A binder for this site on the DUF2249 domain-containing protein faced a mixed chemical problem: it had to cover nonpolar side chains on helices and a proline-bearing loop while accommodating the acidic and basic residues beside them. A series of nanobody (VHH) mutants was ranked against this surface. Nothing was measured experimentally, and all structures and binding effects were computational predictions.

Target sequence: MASHRSVVDRTDAPTDRQRTVLDVRSLGPPEPLQRTLETLAELPDEDVLVQRNDRAPQFLYPKLEDRGYVYETVETDDEVVTVVWRA

Starting nanobody: DVQLVESGGGLVQPGGSLRLSCAASGFLSSDDDMGWFRQAPGKEREFIGAIMLRDGNAWYAVSVKGRFTISRDNSKNTLYLQMNSLRPEDTAVYYCAALIYDDEKFAVSIYWGQGTLVTVSS

The predicted pose of the binder on its target:
């Protein structure tokens, strides 16, 4: 199984930036959304957020677009990883 | 601020149906979301499902998928929960929730209703 670091390399995300990993797999709605938005509020613009989830975060995507983020989601056997960054 | 008032709870036999309503007052935008939760006696509050106000897309917990449907009447600012094929384990107080987003601060505020009791018993 590829690590979440390896998953990020399969996206268009910058590979030379700091990464913040947020694991929401143990959280129930609406906490994954809340924690993700809170993390992004404190995240430096040059940094990359890596969200580890048990499902695709469909409610998050419009919130990211509204706030000027780019994102890619990669599904693996064990988890669903969404990588978020600024273009 | 948003106030939410649930109604429509009651006693229903197993296999029956019930429709809950949630009247919302206050300001909701197309960027906000609404949902339903429930709490059975002695258990933690459980997520049931949510709907995006932007486009009406809904997502459901596995325990209710295929049996429950969330819909909205935009003209009355009312959220509905249609519950079909009810089972005794669906007995709970059902809560409406609104998720209000602050674009500038990346914050989300959660507003809860007072709840409506659904009892499924033969």
């Amino acid at each position: 199984m590829a690590s979440h670091r390896s998953v990020v390399d399969r996206t268009d995300a910058p590979t030379d930036r700091q990464r913040t990993v947020l694991d929401v797999r143990s959280l129930g709605p609406p906490e994954p959304l809340q924690r993700t938005l809170e993390t992004l509020a404190e995240l430096p613009d040059e940094d990359v957020l890596v969200q580890r989830n048990d499902r695709a975060p469909q409610f998050l995507y419009p919130k990211l677009e509204d706030r000027g983020y780019v994102y890619e989601t990669v599904e693996t056997d064990d988890e669903v990883v969404t990588v978020v960054w600024r273009a | 601020d948003v106030q939410l008032v649930e109604s429509g709870g009651g006693l229903v036999q197993p296999g029956g149906s019930l429709r809950l309503s949630c009247a919302a007052s206050g300001f909701l935008s197309s960027d906000d979301d609404m949902g339903w939760f429930r709490q059975a006696p002695g258990k933690e509050r459980e997520f049931i499902g949510a709907i995006m106000l932007r486009d009406g897309n809904a997502w459901y917990a596995v325990s209710v998928k295929g049996r429950f449907t969330i819909s909205r009447d935009n003209s009355k600012n009312t959220l509905y929960l249609q519950m079909n094929s009810l089972r005794p384990e669906d007995t709970a107080v059902y809560y409406c929730a609104a998720l209000i987003y602050d674009d500038e601060k990346f914050a989300v505020s959660i507003y809860w209703g007072q709840g409506t009791l659904v009892t499924v018993s033969s």

Numbering ran sequentially along each chain, not by an antibody scheme, and all swaps were in the binder. At the start, its CDR3 lay against target L33, Q34, L37, L40 and A41, its CDR2 against target F59, and its framework against target P29 and P30. Binder D33, R54 and D103 formed salt bridges with target K63, D66 and R67, respectively.

With Y101->H in CDR3, predicted affinity fell. The tyrosine had rested against target L33, L37 and K63, whereas the mutant could not be placed reliably. The smaller, more polar histidine probably made a poorer partner for the leucines and the aliphatic stem of the lysine.

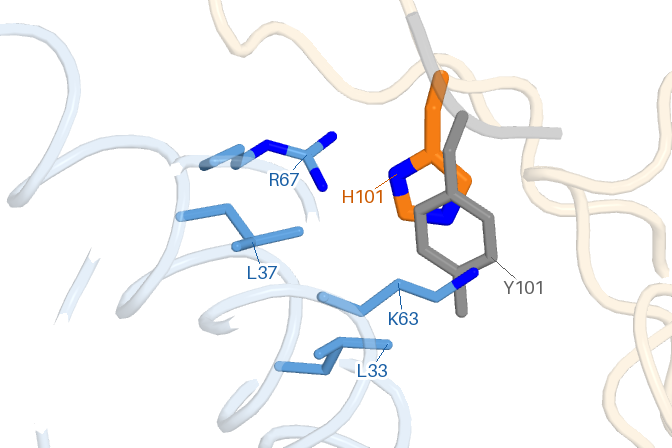
Y101->H is shown with target L33, L37, K63 and R67, with the old side chain in gray, the new one in orange and target residues in blue. Each close-up shows one of several predicted models, with close polar atoms joined by dashes; only those that persist from model to model count as bonds in the text.

The CDR3 swaps F106->A and I110->T together produced a predicted loss. Binder F106 had covered target L40, A41, R67 and Y69, and I110 had met target Q34. Both swaps removed nonpolar surface, a plausible cause, but no dependable pose emerged and their effects could not be separated.

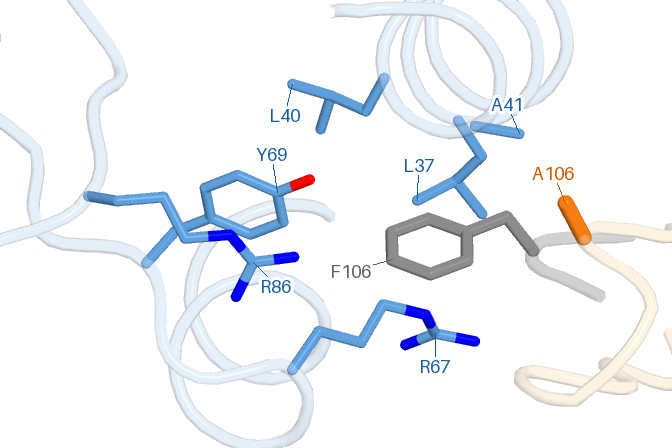
F106->A is shown near target L37, L40, A41, R67 and Y69, with the mutant laid onto the earlier design's pose.

Predicted affinity rose with A107->K and I110->V, both in CDR3. Position 107 made no stable target contact before or after, while position 110 moved its packing from target Q34 to P30. Backbone hydrogen bonds appeared from binder K105 to target R67 and from binder V108 to target Q34. In exchange, target R67 lost its contacts with binder D103 and F106, and binder D33 left target F59. The loop may have settled more favorably, though neither swap could be credited alone. Both were carried forward in the best design so far.

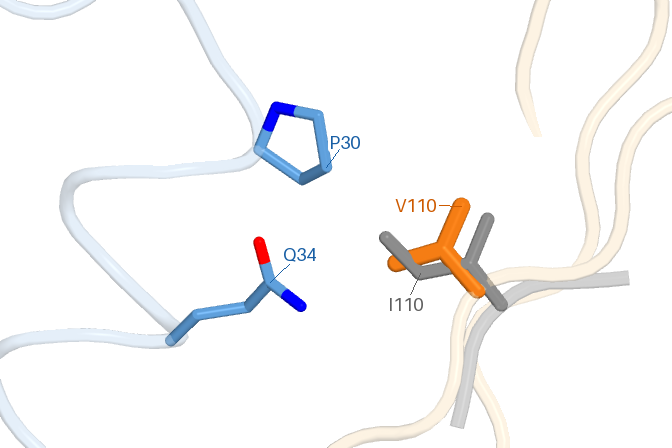
I110->V is shown beside target P30 and Q34.

F106->Y left predicted affinity about the same and was not kept. The ring still lay on target L40 and A41, reached L37, and hydrogen-bonded to Y69 instead of packing against it. This patch apparently tolerated a hydroxyl, whose new bond may only have repaid the cost of shedding water.

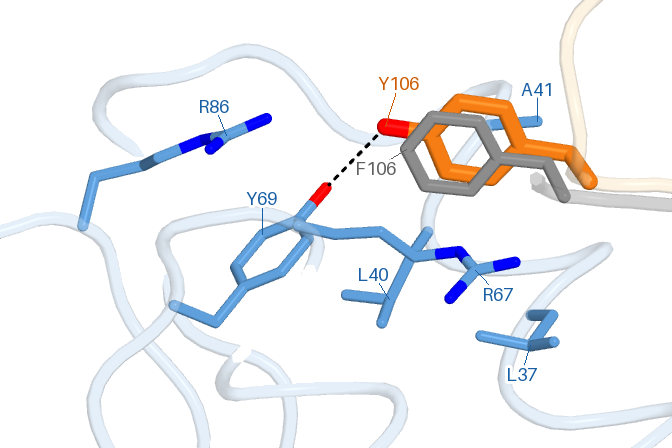
F106->Y is shown among target L37, L40, A41, R67 and Y69.

A50->W in CDR2 made little predicted difference, so the alanine stayed. Alanine had touched only target F59, and tryptophan added P30. Binder D31 gained salt bridges to target K63 and R67, but binder F106 withdrew from target L40 and Y69, and the K105 backbone bond disappeared. The bulky ring seemed to trade contacts in one region for contacts in another.

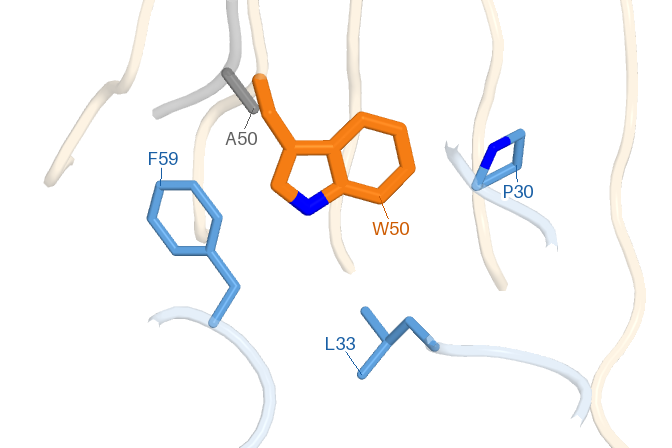
A50->W is shown with target P30, L33 and F59.

A large predicted loss followed D33->S in CDR1. The aspartate had formed a salt bridge with target K63, which a short, neutral serine could not reproduce. The mutant had no trustworthy pose, but the result suggested that this charge pair anchored the interface.

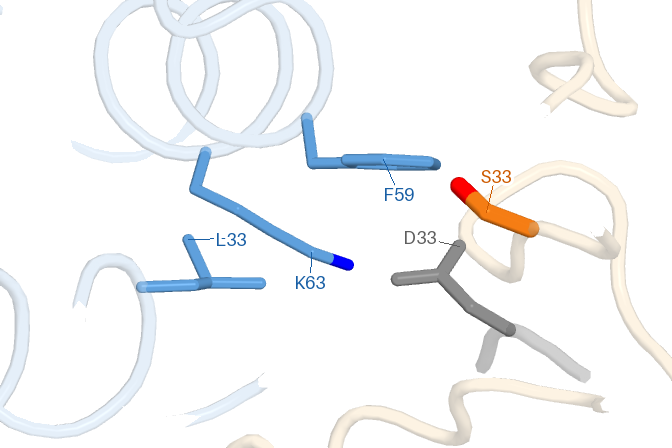
Binder D33->S is shown near target L33, F59 and K63.

When D33->E was combined with F106->M, predicted affinity fell sharply. The original residues had paired with target K63 and covered target L40, A41 and Y69, respectively, and the placement of their replacements remained uncertain. Glutamate kept the charge but added length, while methionine exchanged a flat ring for a flexible chain. Either change, or both, could have spoiled the fit.

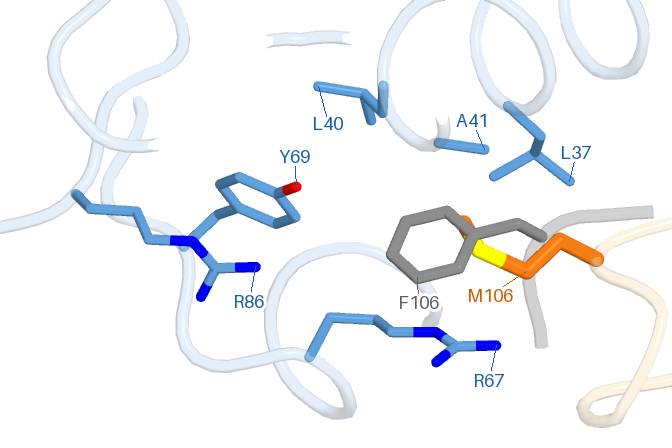
F106->M is shown with target L37, L40, A41, R67 and Y69.

D33->Y lowered predicted affinity. The tyrosine lay against target F59 and K63 and hydrogen-bonded to the backbone of that phenylalanine, but the salt bridge was gone. Elsewhere, binder D103 regained target R67, while binder F37 and F106 lost target P30 and L40, respectively. The ring's contacts may have partly offset the missing charge, which would explain a milder loss than with serine.

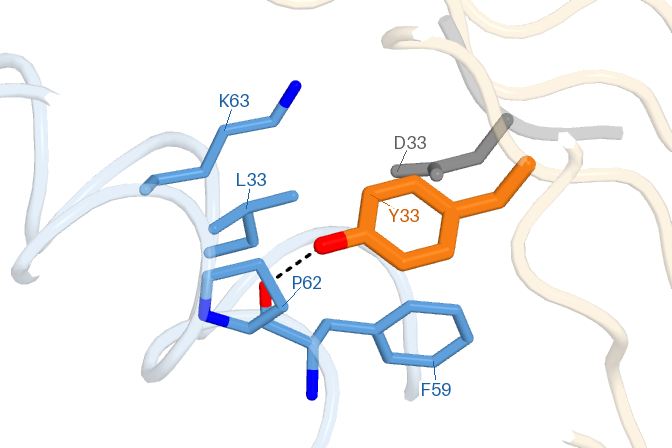
Binder D33->Y is shown beside target L33, F59, P62 and K63.

The mutant carrying Y101->D and F106->W showed a predicted loss. Position 101 gave up packing on target L33, L37 and K63 for a salt bridge with R67, which came with proximity to the like-charged target D66. Binder W106 kept target A41 and Y69 and exchanged L40 for R67. Lost nonpolar contact and charge repulsion were plausible causes, although the share of each swap was unresolved.

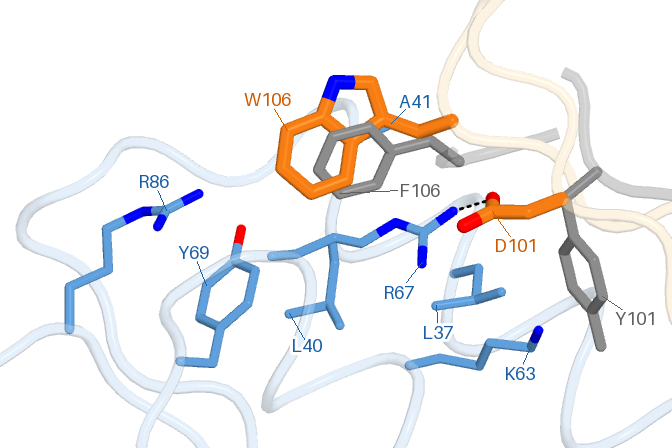
Y101->D and F106->W are shown with target L37, L40, A41, K63, R67 and Y69.

Pairing R54->Y in CDR2 with F106->E in CDR3 brought a large predicted loss. The first swap removed the salt bridge to target D66, and the second put a carboxylate where a ring had covered target L40, A41 and Y69. Both were potentially costly, but the modelled complex was too uncertain to show new contacts.

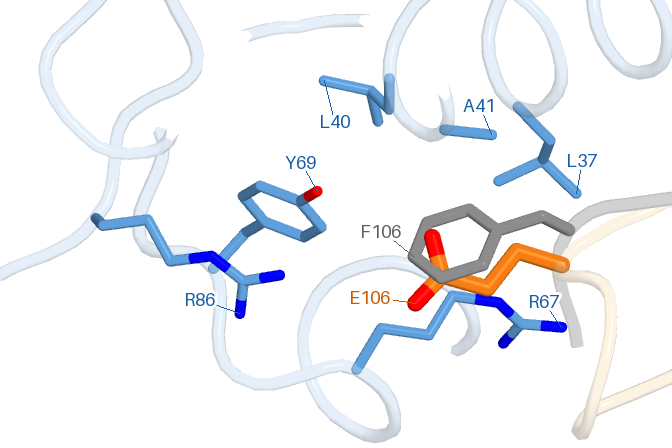
F106->E is shown near target L37, L40, A41, R67 and Y69, with the mutant superimposed on the earlier design's pose.

With F106->D alone, predicted affinity fell. Of the phenylalanine's target partners L40, A41 and Y69, aspartate retained only A41. The binder's K105 backbone bond was also lost, and gains elsewhere, including a salt bridge from binder D103 to target R67, did not compensate. A short, charged side chain apparently covered this largely nonpolar patch poorly.

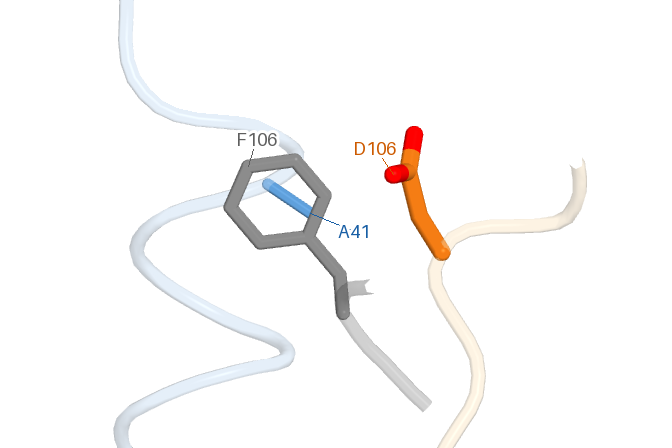
F106->D is shown beside target A41, with the old binder laid onto the new pose.

Predicted affinity held roughly steady after W59->Y in CDR2 and K105->D in CDR3, and neither was retained. Binder position 59 left target F59 to pack against and hydrogen-bond with target R55. Position 105 lost its packing and backbone bond to target R67 and merely grazed A41. The binder's V108 backbone bond also disappeared, but new packing by binder D33, F106 and V108 may have balanced these losses.

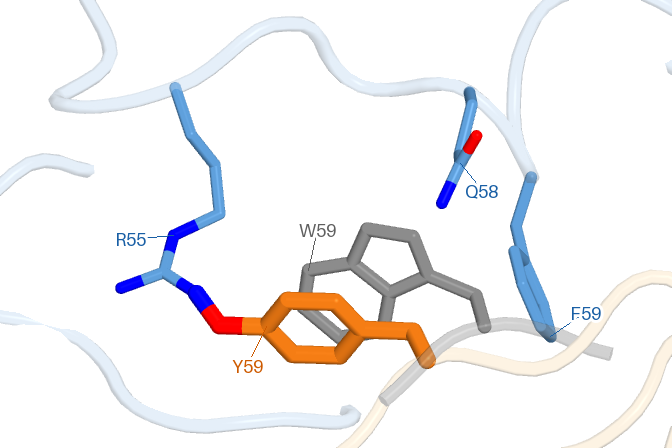
Binder W59->Y is shown with target R55, Q58 and F59.

I51->M in CDR2 gave a predicted gain and joined the best design so far. Isoleucine had only brushed target F59, and methionine made no persistent target contact. Binder D33 regained packing against target F59, so an indirect effect was possible, but the contacts did not clearly explain the gain.

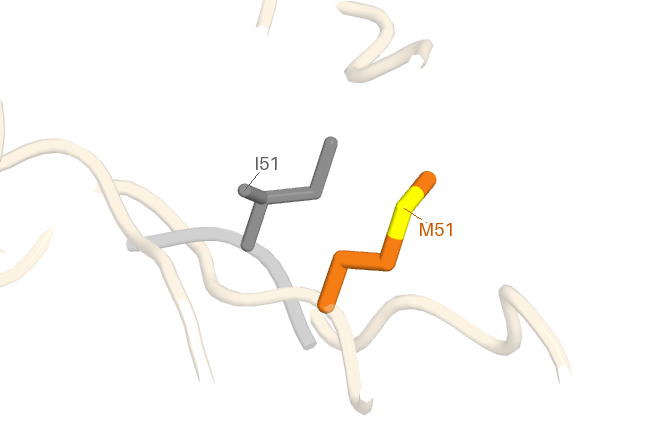
I51->M is shown with no target residue close enough to be drawn.

After V110->Y in CDR3, predicted affinity fell steeply. In the best design so far, the valine touched target P30 and Q34, whereas tyrosine lay on P29 and P30 in a shifted pose. Binder F37 lost both prolines and moved to target F59, and binder R45 lost a hydrogen bond to the backbone of target P29. The large ring probably displaced the framework from this loop, and new contacts with target Q58 did not make up for it.

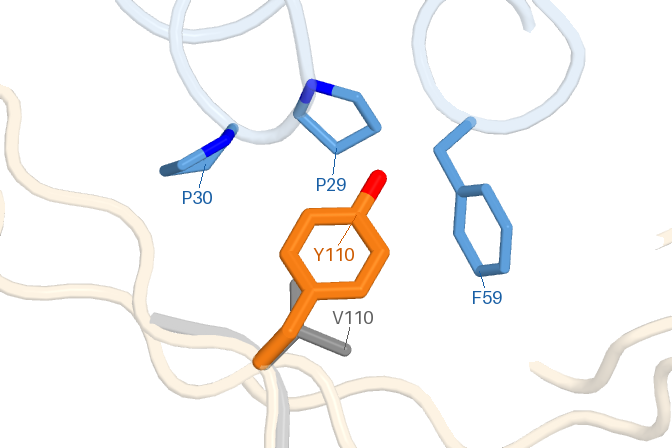
V110->Y is shown near target P29, P30 and F59, with the old binder superimposed on the new pose.

Y101->F produced a large predicted gain and was carried forward. The ring kept target L37 and K63 and added R67 as the pose shifted. Binder D31 gained a backbone hydrogen bond to target K63 and a salt bridge to R67, and binder R54 replaced W59 against target P62. The hydrogen bonds from binder R45 and K105 were lost. Removing the hydroxyl may have let the ring seat better without burying a polar group, consistent with the losses in mutants carrying histidine or aspartate here.

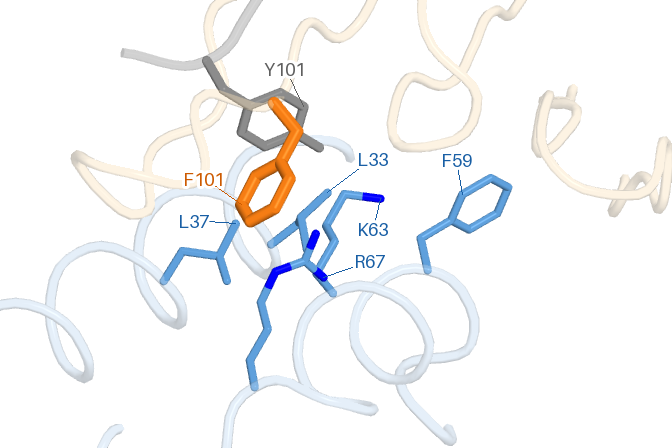
Y101->F is shown among target L33, L37, F59, K63 and R67.

No appreciable predicted change accompanied I100->V in CDR3, and the isoleucine remained. Neither residue contacted the target consistently, so the missing methyl group probably mattered little to the interface.

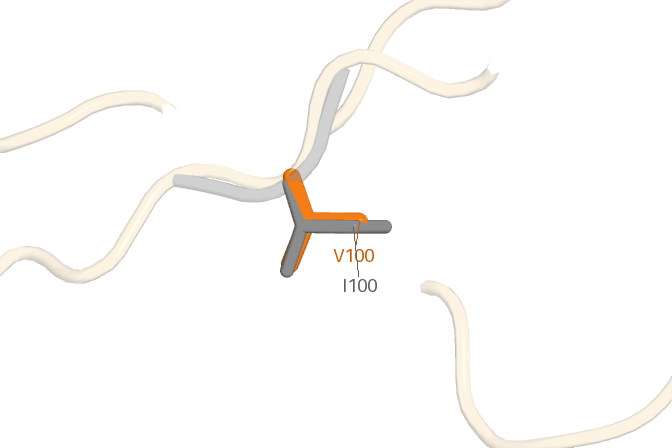
I100->V is shown without target residues, none being near enough to draw.

W59->F in CDR2 was essentially neutral for predicted affinity and was not adopted. Both side chains lay against target Q58 and F59. Together with the earlier tyrosine-containing mutant, this suggested that a single aromatic ring sufficed here.

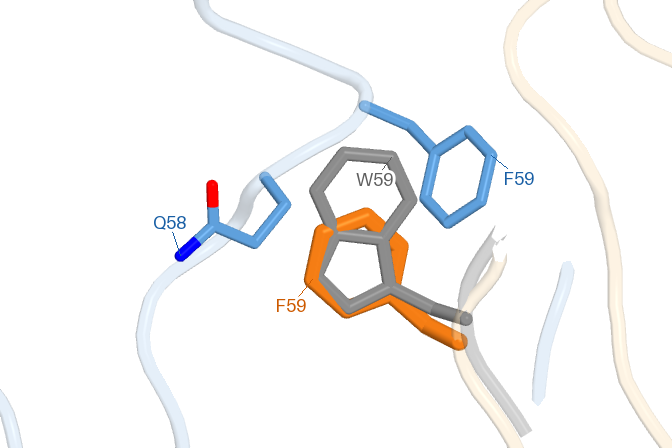
Binder W59->F is shown beside target Q58 and F59.

The best design overall carried I51->M, Y101->F, A107->K and I110->V. Its predicted affinity was far above that of the start, and its interface was modelled with confidence.

Final nanobody: DVQLVESGGGLVQPGGSLRLSCAASGFLSSDDDMGWFRQAPGKEREFIGAMMLRDGNAWYAVSVKGRFTISRDNSKNTLYLQMNSLRPEDTAVYYCAALIFDDEKFKVSVYWGQGTLVTVSS

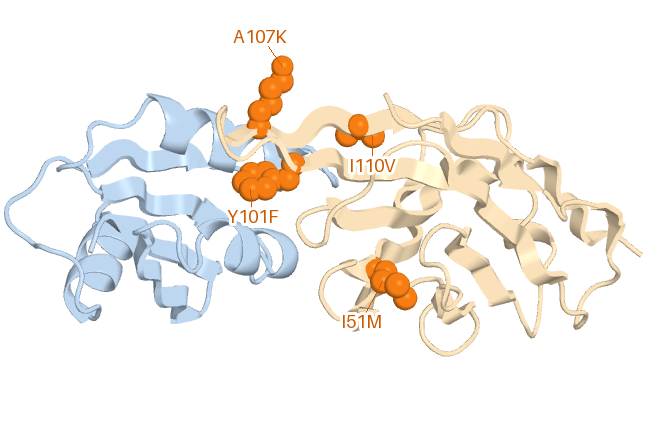
The whole final complex is shown with the target in pale blue, the binder in pale orange and the side chains that differ from the start as orange spheres.

Overall, the predictions favored a binder with two aromatic CDR3 residues on the target's nonpolar surface. Position 101 did best as phenylalanine, against target L37, K63 and R67. Position 106, finally against target L37, L40, L64 and Y69, accepted phenylalanine or tyrosine. Beside them, the predictions favored aspartate at binder position 33, paired with target K63. Further salt bridges in the final model joined binder D31 and D103 to target R67 and binder R54 to target E65, although none of these residues was varied alone. A compact valine at position 110 left room for binder F37 and F47 at the target's proline loop, methionine was preferred to isoleucine at position 51, and binder position 59 tolerated different aromatic rings. The changes to avoid, on these predictions, were small polar or acidic replacements for the rings at 101 and 106, loss of the charge at 33, and a bulky ring at 110.